# Side-chain changes in an antibody against a helix-turn-helix protein

The target is a helix-turn-helix protein from the Terrabacteria group, possibly a single domain of it: MNWKEAKKIIASDPEVAQALKENEVEYKIIMQVLNARLEKKMTQKDLAVLANTQQANIARLESGKSNPSVNFLSKVAKGLGKKLEIRFV

The starting antibody Fv, with heavy chain (HC) and light chain (LC) each numbered sequentially: VH: EVQLVESGGGLVQPGGSLRLSCVASGLTLNAYAMSWVRQAPGKGLEWVSAISGVVGITYYSDSVKGRFTISRDSSMNTLYLQMDSLRVEDTAVYFCAREFRPSPLRPFVPHGDLDYWGQGTLVTVSS VL: QSVVTQPPSVSAAPGQKVTISCSGGSFNIGGSDVSWYQQLPGTAPKLLIYDNNKRPSGIPDRFSGSKSGTSATLDITGLQTGDEADYYCGTYDLSLDGGVFGGGTKLTVL

Every structure and effect described here is a prediction, and none rests on a binding measurement.

## Step 1: HC Y32R

HC Y32, in CDR-H1, hydrogen-bonds to target D13 and E15 and leans against D13 and V16. With arginine here, predicted binding is about the same, so the working design keeps tyrosine.

The arginine forms salt bridges with both acids, but HC R98 loses its own bridge to target E15, and HC T28 lets go of target D13. The new interactions seem to replace old ones rather than add to them.

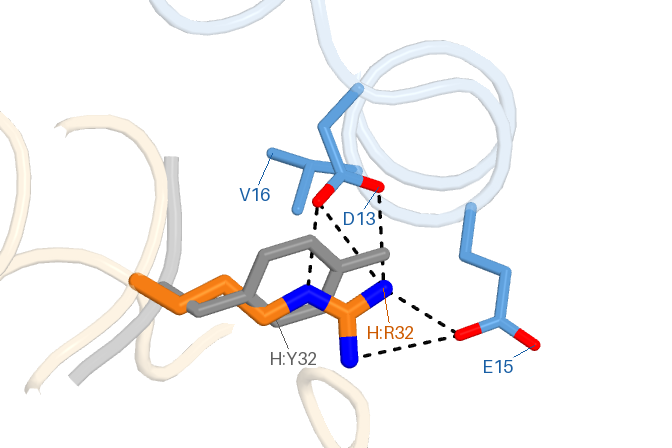
HC Y32R beside target D13, E15 and V16, with the old side chain gray, the new one orange and target residues blue. Here and below, any dashes link polar atoms that lie close in one sampled model; the description keeps to bonds found in a majority of the models.

## Step 2: HC P107R

HC P107 rests against target Y27 from within CDR-H3. Arginine in its place is expected to hurt badly and is dropped.

The variant has no reliable docked position, so its contacts cannot be read. Proline restricts the backbone, and a long, flexible, charged residue may cost the loop its shape.

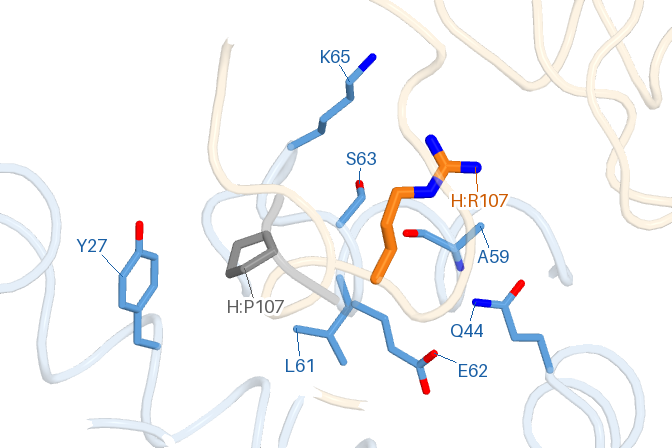
HC P107R laid onto the earlier design's pose, near target Y27, E62, S63 and K65.

## Step 3: HC R106V

HC R106, also in CDR-H3, lies against target K65, putting positive charges side by side. Changing it to valine brings a large predicted gain, and this becomes the working design.

The valine nestles among target Y27, I30 and S63, and its backbone hydrogen-bonds to that of S63. HC A31 also reaches target V16. The change probably both relieves repulsion and puts a compact hydrophobe against nonpolar helix surface.

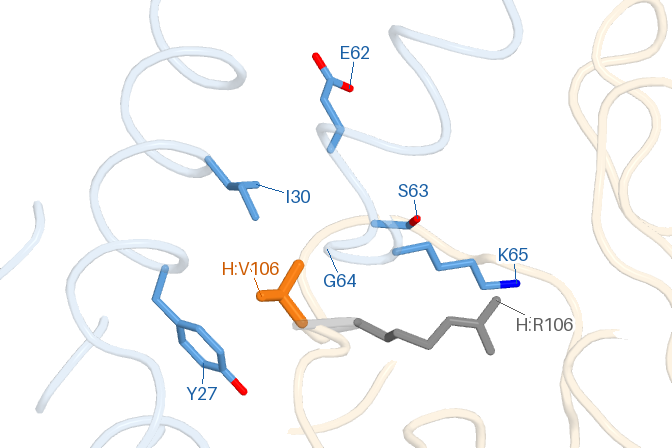
HC R106V with target Y27, I30, S63 and K65.

## Step 4: LC L94A

LC L94, in CDR-L3, covers target Q55 and A56 and makes a backbone hydrogen bond to Q55. Trimming it to alanine is predicted to weaken binding sharply, and leucine stays.

Alanine only grazes target T43, Q44, K45 and Q55, while HC H111 loses touch with target K65. Leucine's reach probably helps seat the light chain on this helix.

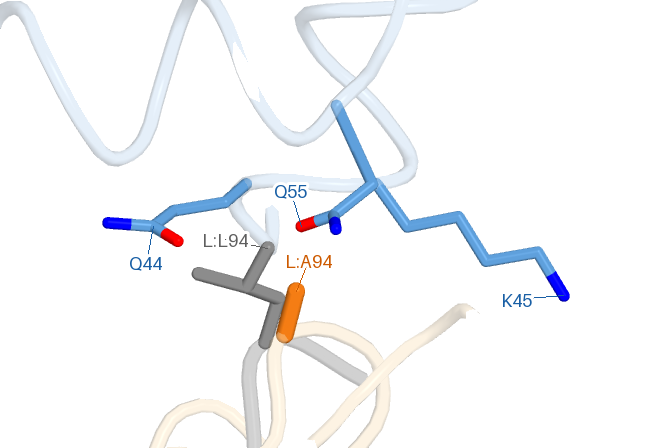
LC L94A near target Q44, K45 and Q55, with the old binder laid onto the new pose.

## Step 5: HC L105I

In the working design, HC L105 of CDR-H3 touches target K65, and its backbone hydrogen-bonds to target Y27. The isoleucine variant is predicted to bind much worse and is set aside.

Isoleucine sits against target I30 and M31 instead. HC T28 loses a hydrogen bond to target S12, and LC K67 comes close to the like charge of target R60. These distant effects suggest that branching next to the backbone disturbs how the loop, and with it the antibody, is seated.

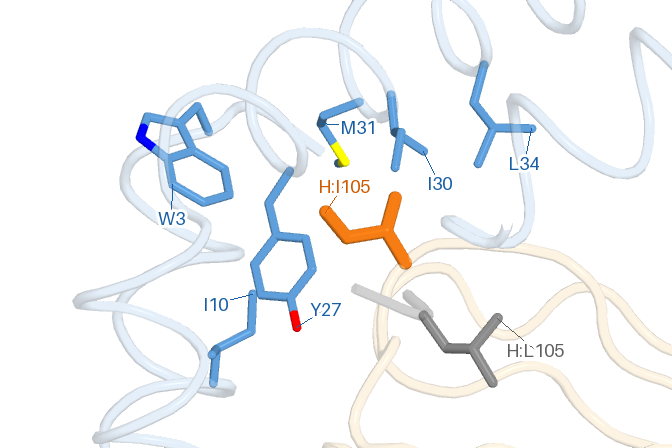
HC L105I among target Y27, I30 and M31, with the old binder laid onto the new pose.

## Step 6: HC T28N, I57M and V109R

HC T28 in CDR-H1 touches and hydrogen-bonds to target S12 and D13. HC I57 in CDR-H2 meets target L34 and L38, and HC V109 in CDR-H3 meets target L34, E62 and S63. Together the three changes give a large predicted loss, and none is kept.

Asparagine retains hydrogen bonds to S12 and D13 but loses the packing. Methionine holds only L38, and arginine only E62 and S63, so both leave target L34. Thinner hydrophobic contact is a plausible cause, though no single change can be blamed.

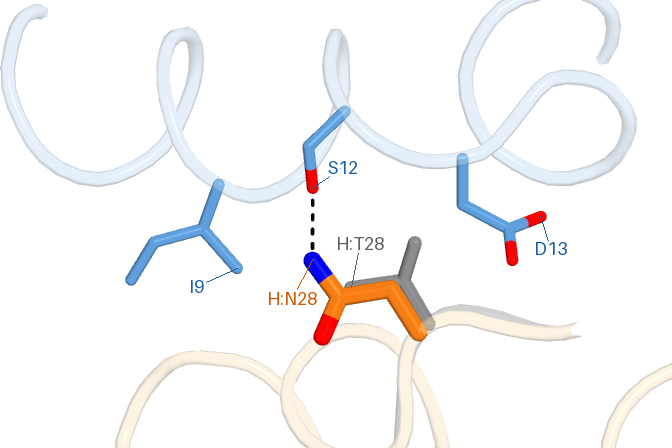
HC T28N with target I9, S12 and D13.

## Step 7: LC G31D

LC G31, in CDR-L1, just brushes target A56 and R60. Aspartate leaves predicted binding essentially level, and the working design is unchanged.

It touches A56 and makes a backbone hydrogen bond to R60, but forms no salt bridge. These modest contacts may only repay the cost of drawing a carboxylate out of water.

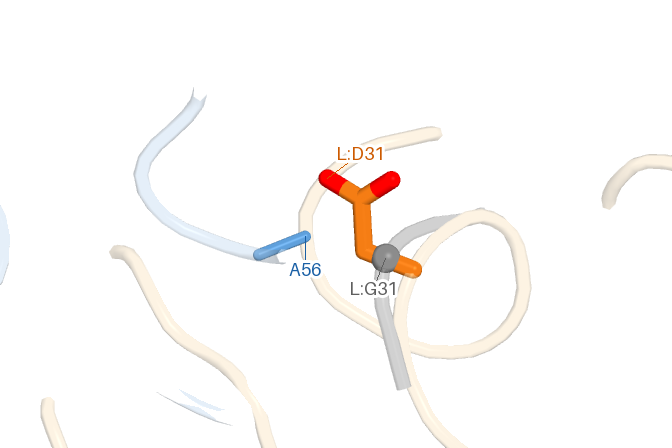
LC G31D next to target A56.

## Step 8: HC Y32R, HC V55L and LC G31F

HC Y32 still contacts target D13, E15 and V16, HC V55 in CDR-H2 touches target M1 and M31, and LC G31 skims target A56 and R60. The combination is predicted to strengthen binding, and all three changes enter the working design.

Arginine again bridges D13 and E15, leucine extends to target L34, and phenylalanine spreads over target A56, A59 and R60. HC N30 gains target I9 and HC P107 gains target V16, while HC T28 gives up D13. Since Y32R was neutral alone, the larger hydrophobes are tempting explanations, but neither is tested separately.

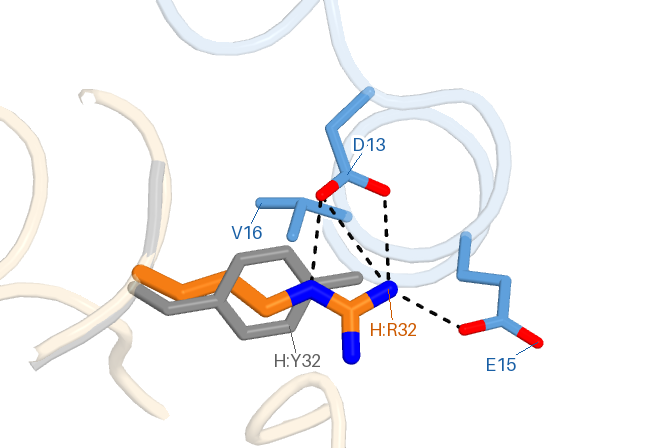
HC Y32R with target D13, E15 and V16.

## Step 9: HC A31E

HC A31, in CDR-H1, fits against target I9 and D13. Glutamate here is expected to hurt considerably and is not adopted.

It hydrogen-bonds to target S12, but leaves I9 and brings its charge close to D13. That repulsion likely outweighs both the hydrogen bond and the new contacts that HC P107 and F108 make with target I10.

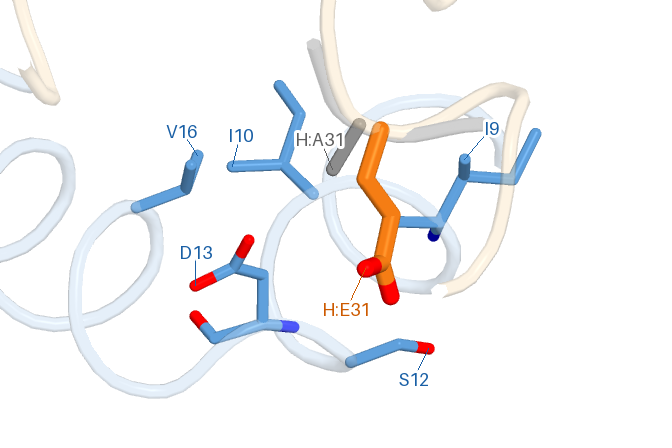
HC A31E with target I9, S12 and D13.

## Step 10: HC A31S, LC F31L and LC L94E

HC A31 touches target I9 and D13, LC F31 covers target A56, A59 and R60, and LC L94 lies over target Q55 and A56. The result is a large predicted loss, so the old residues remain.

The antibody shifts on the target, and HC V54 loses target I10. Serine hydrogen-bonds to D13 but leaves I9, leucine moves to target Q54 with a backbone hydrogen bond to R60, and glutamate bonds to the backbone of Q55 and A56. Polar contacts appear not to compensate for lost nonpolar fit, although the individual effects cannot be separated.

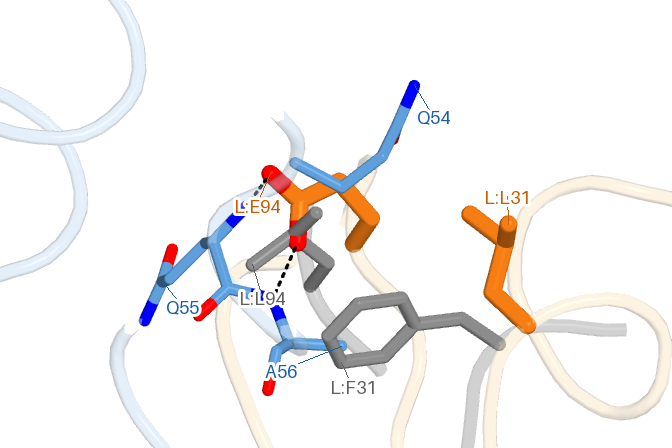
LC L94E and LC F31L near target Q54, Q55 and A56, with the old binder laid onto the new pose.

## Step 11: HC L105M, V106L and F108I

Within CDR-H3, HC L105 touches target K65, HC V106 meets target I30 and S63, and HC F108 spans target Y27, M31 and L34. With all three replaced, the antibody is predicted to bind far worse, and the set is discarded.

Methionine keeps K65, but leucine touches only Y27 and isoleucine only L34. HC V54, P107 and V109 also lose hydrophobic contacts. Every replacement is nonpolar, which suggests that this surface selects for shape as well.

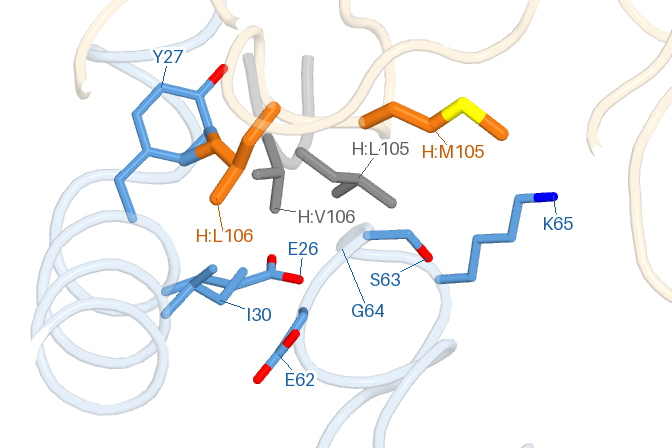
HC V106L and HC L105M with target Y27, I30, S63 and K65.

## Step 12: HC V109F

HC V109 sits against target L34, E62 and S63. Phenylalanine makes no appreciable difference to predicted binding, and valine is retained.

The ring touches only S63. The position seems to have room for bulk without rewarding it, and its contact with L34 looks dispensable by itself.

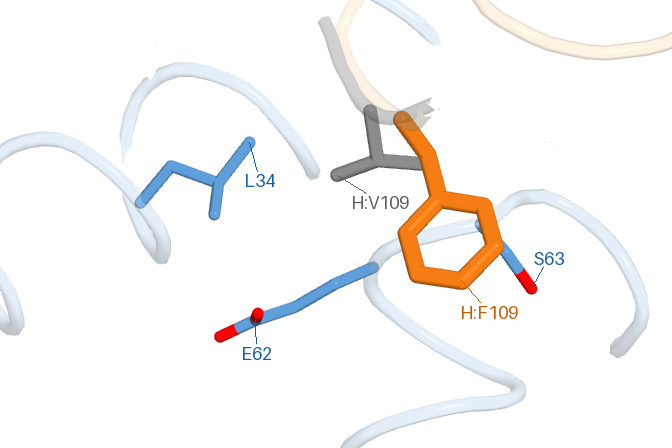
HC V109F near target L34, E62 and S63.

## Step 13: HC N30D, HC P107L and LC L94E

HC N30 in CDR-H1 touches target I9, HC P107 touches target V16 and Y27, and LC L94 touches target Q55 and A56. This trio is predicted to weaken binding greatly and is not carried forward.

Aspartate nearly loses I9, leucine adds target I10, and glutamate contacts A56 and bonds to its backbone. Despite some new packing elsewhere, HC V54 loses target I9 and I10, HC V106 loses target I30, and HC R101 approaches the like charge of target K65. The cause is not isolated, but removing HC P107 or LC L94 was already costly in single changes.

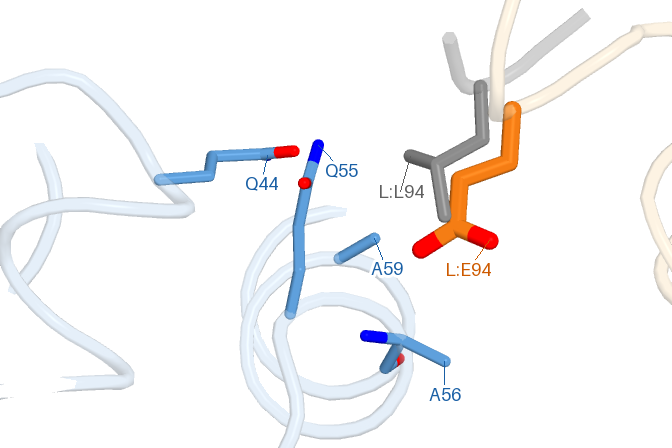
LC L94E with target Q55, A56 and A59.

## Step 14: HC R101I

HC R101 belongs to CDR-H3 but has no persistent contact with the target. Isoleucine is expected to help, and it joins the working design.

It makes no lasting contact either, so direct contacts do not explain the result. HC S103 gains a hydrogen bond to target N23 and HC F108 reaches target I10, hinting at a better-placed loop.

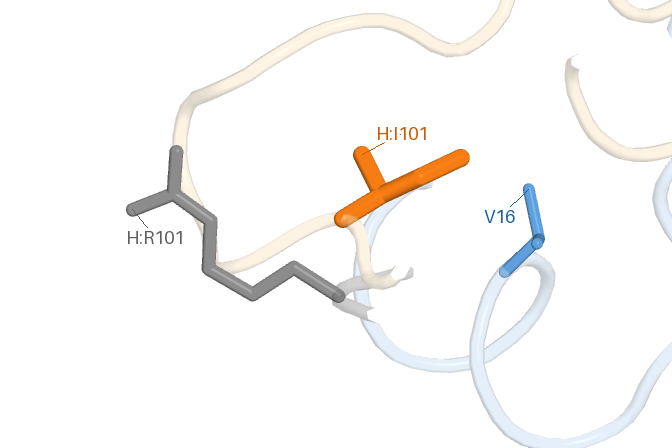
HC R101I shown with target V16.

## Step 15: HC R32Y, HC V106R and LC F31G

These changes restore three starting residues. HC R32 bridges target D13 and E15, HC V106 fits among target Y27, I30 and S63, and LC F31 covers target A56, A59 and R60. The reversal produces a large predicted loss and is rejected.

Tyrosine recovers its hydrogen bonds and HC T28 regains D13, but arginine again crowds target K65, glycine hardly reaches R60, and HC L105 loses its backbone bond to Y27. Step 3 makes HC position 106 a likely contributor, though the others may matter too.

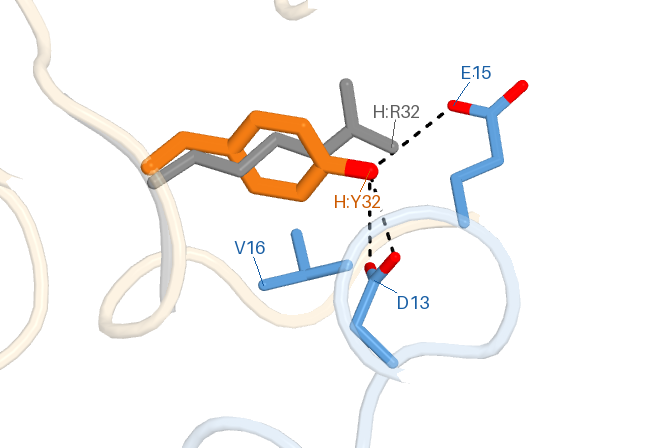
HC R32Y with target D13, E15 and V16.

## The resulting design

The best design overall comes from step 14 and carries HC Y32R, V55L, R101I and R106V with LC G31F. It is predicted to bind far better than the start, with a confidently modelled interface.

Its sequence: VH: EVQLVESGGGLVQPGGSLRLSCVASGLTLNARAMSWVRQAPGKGLEWVSAISGVLGITYYSDSVKGRFTISRDSSMNTLYLQMDSLRVEDTAVYFCAREFIPSPLVPFVPHGDLDYWGQGTLVTVSS VL: QSVVTQPPSVSAAPGQKVTISCSGGSFNIGFSDVSWYQQLPGTAPKLLIYDNNKRPSGIPDRFSGSKSGTSATLDITGLQTGDEADYYCGTYDLSLDGGVFGGGTKLTVL

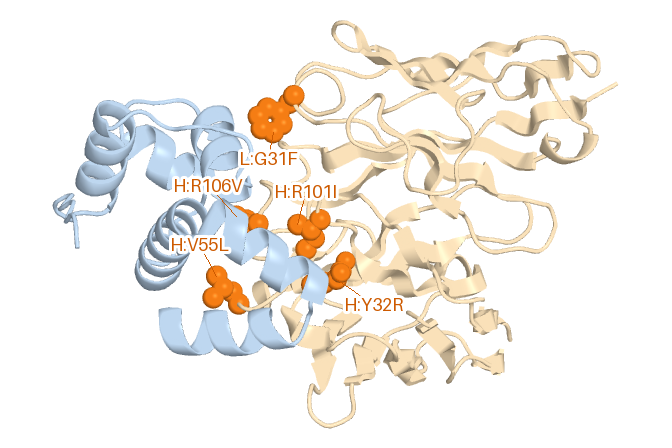
The whole final complex, with the target pale blue, the binder pale orange and side chains that differ from the start as orange spheres.

## What this target wants

The predictions favor a closely fitted, nonpolar CDR-H3 against target Y27, I30, M31, L34 and S63: leucine at HC 105, valine at 106, proline at 107 and phenylalanine at 108. Valine at 106 is the largest single predicted gain. HC 109 accepts valine or phenylalanine, and HC 101 prefers isoleucine to arginine, apparently indirectly.

Around that core, they favor a small alanine at HC 31 beside target I9, and leucine at LC 94 over target Q55 and A56. Leucine at HC 55 and phenylalanine at LC 31 extend the nonpolar contact, though they are supported only in combination. Tyrosine or arginine at HC 32 suits target D13 and E15, while LC D33 pairs with target K65.

The predictions argue against an arginine crowding target K65, an acid at HC 31 beside target D13, and trading well-fitted nonpolar side chains for hydrogen bonds. Within HC 105 to 108, even a conservative swap can bring a large predicted loss.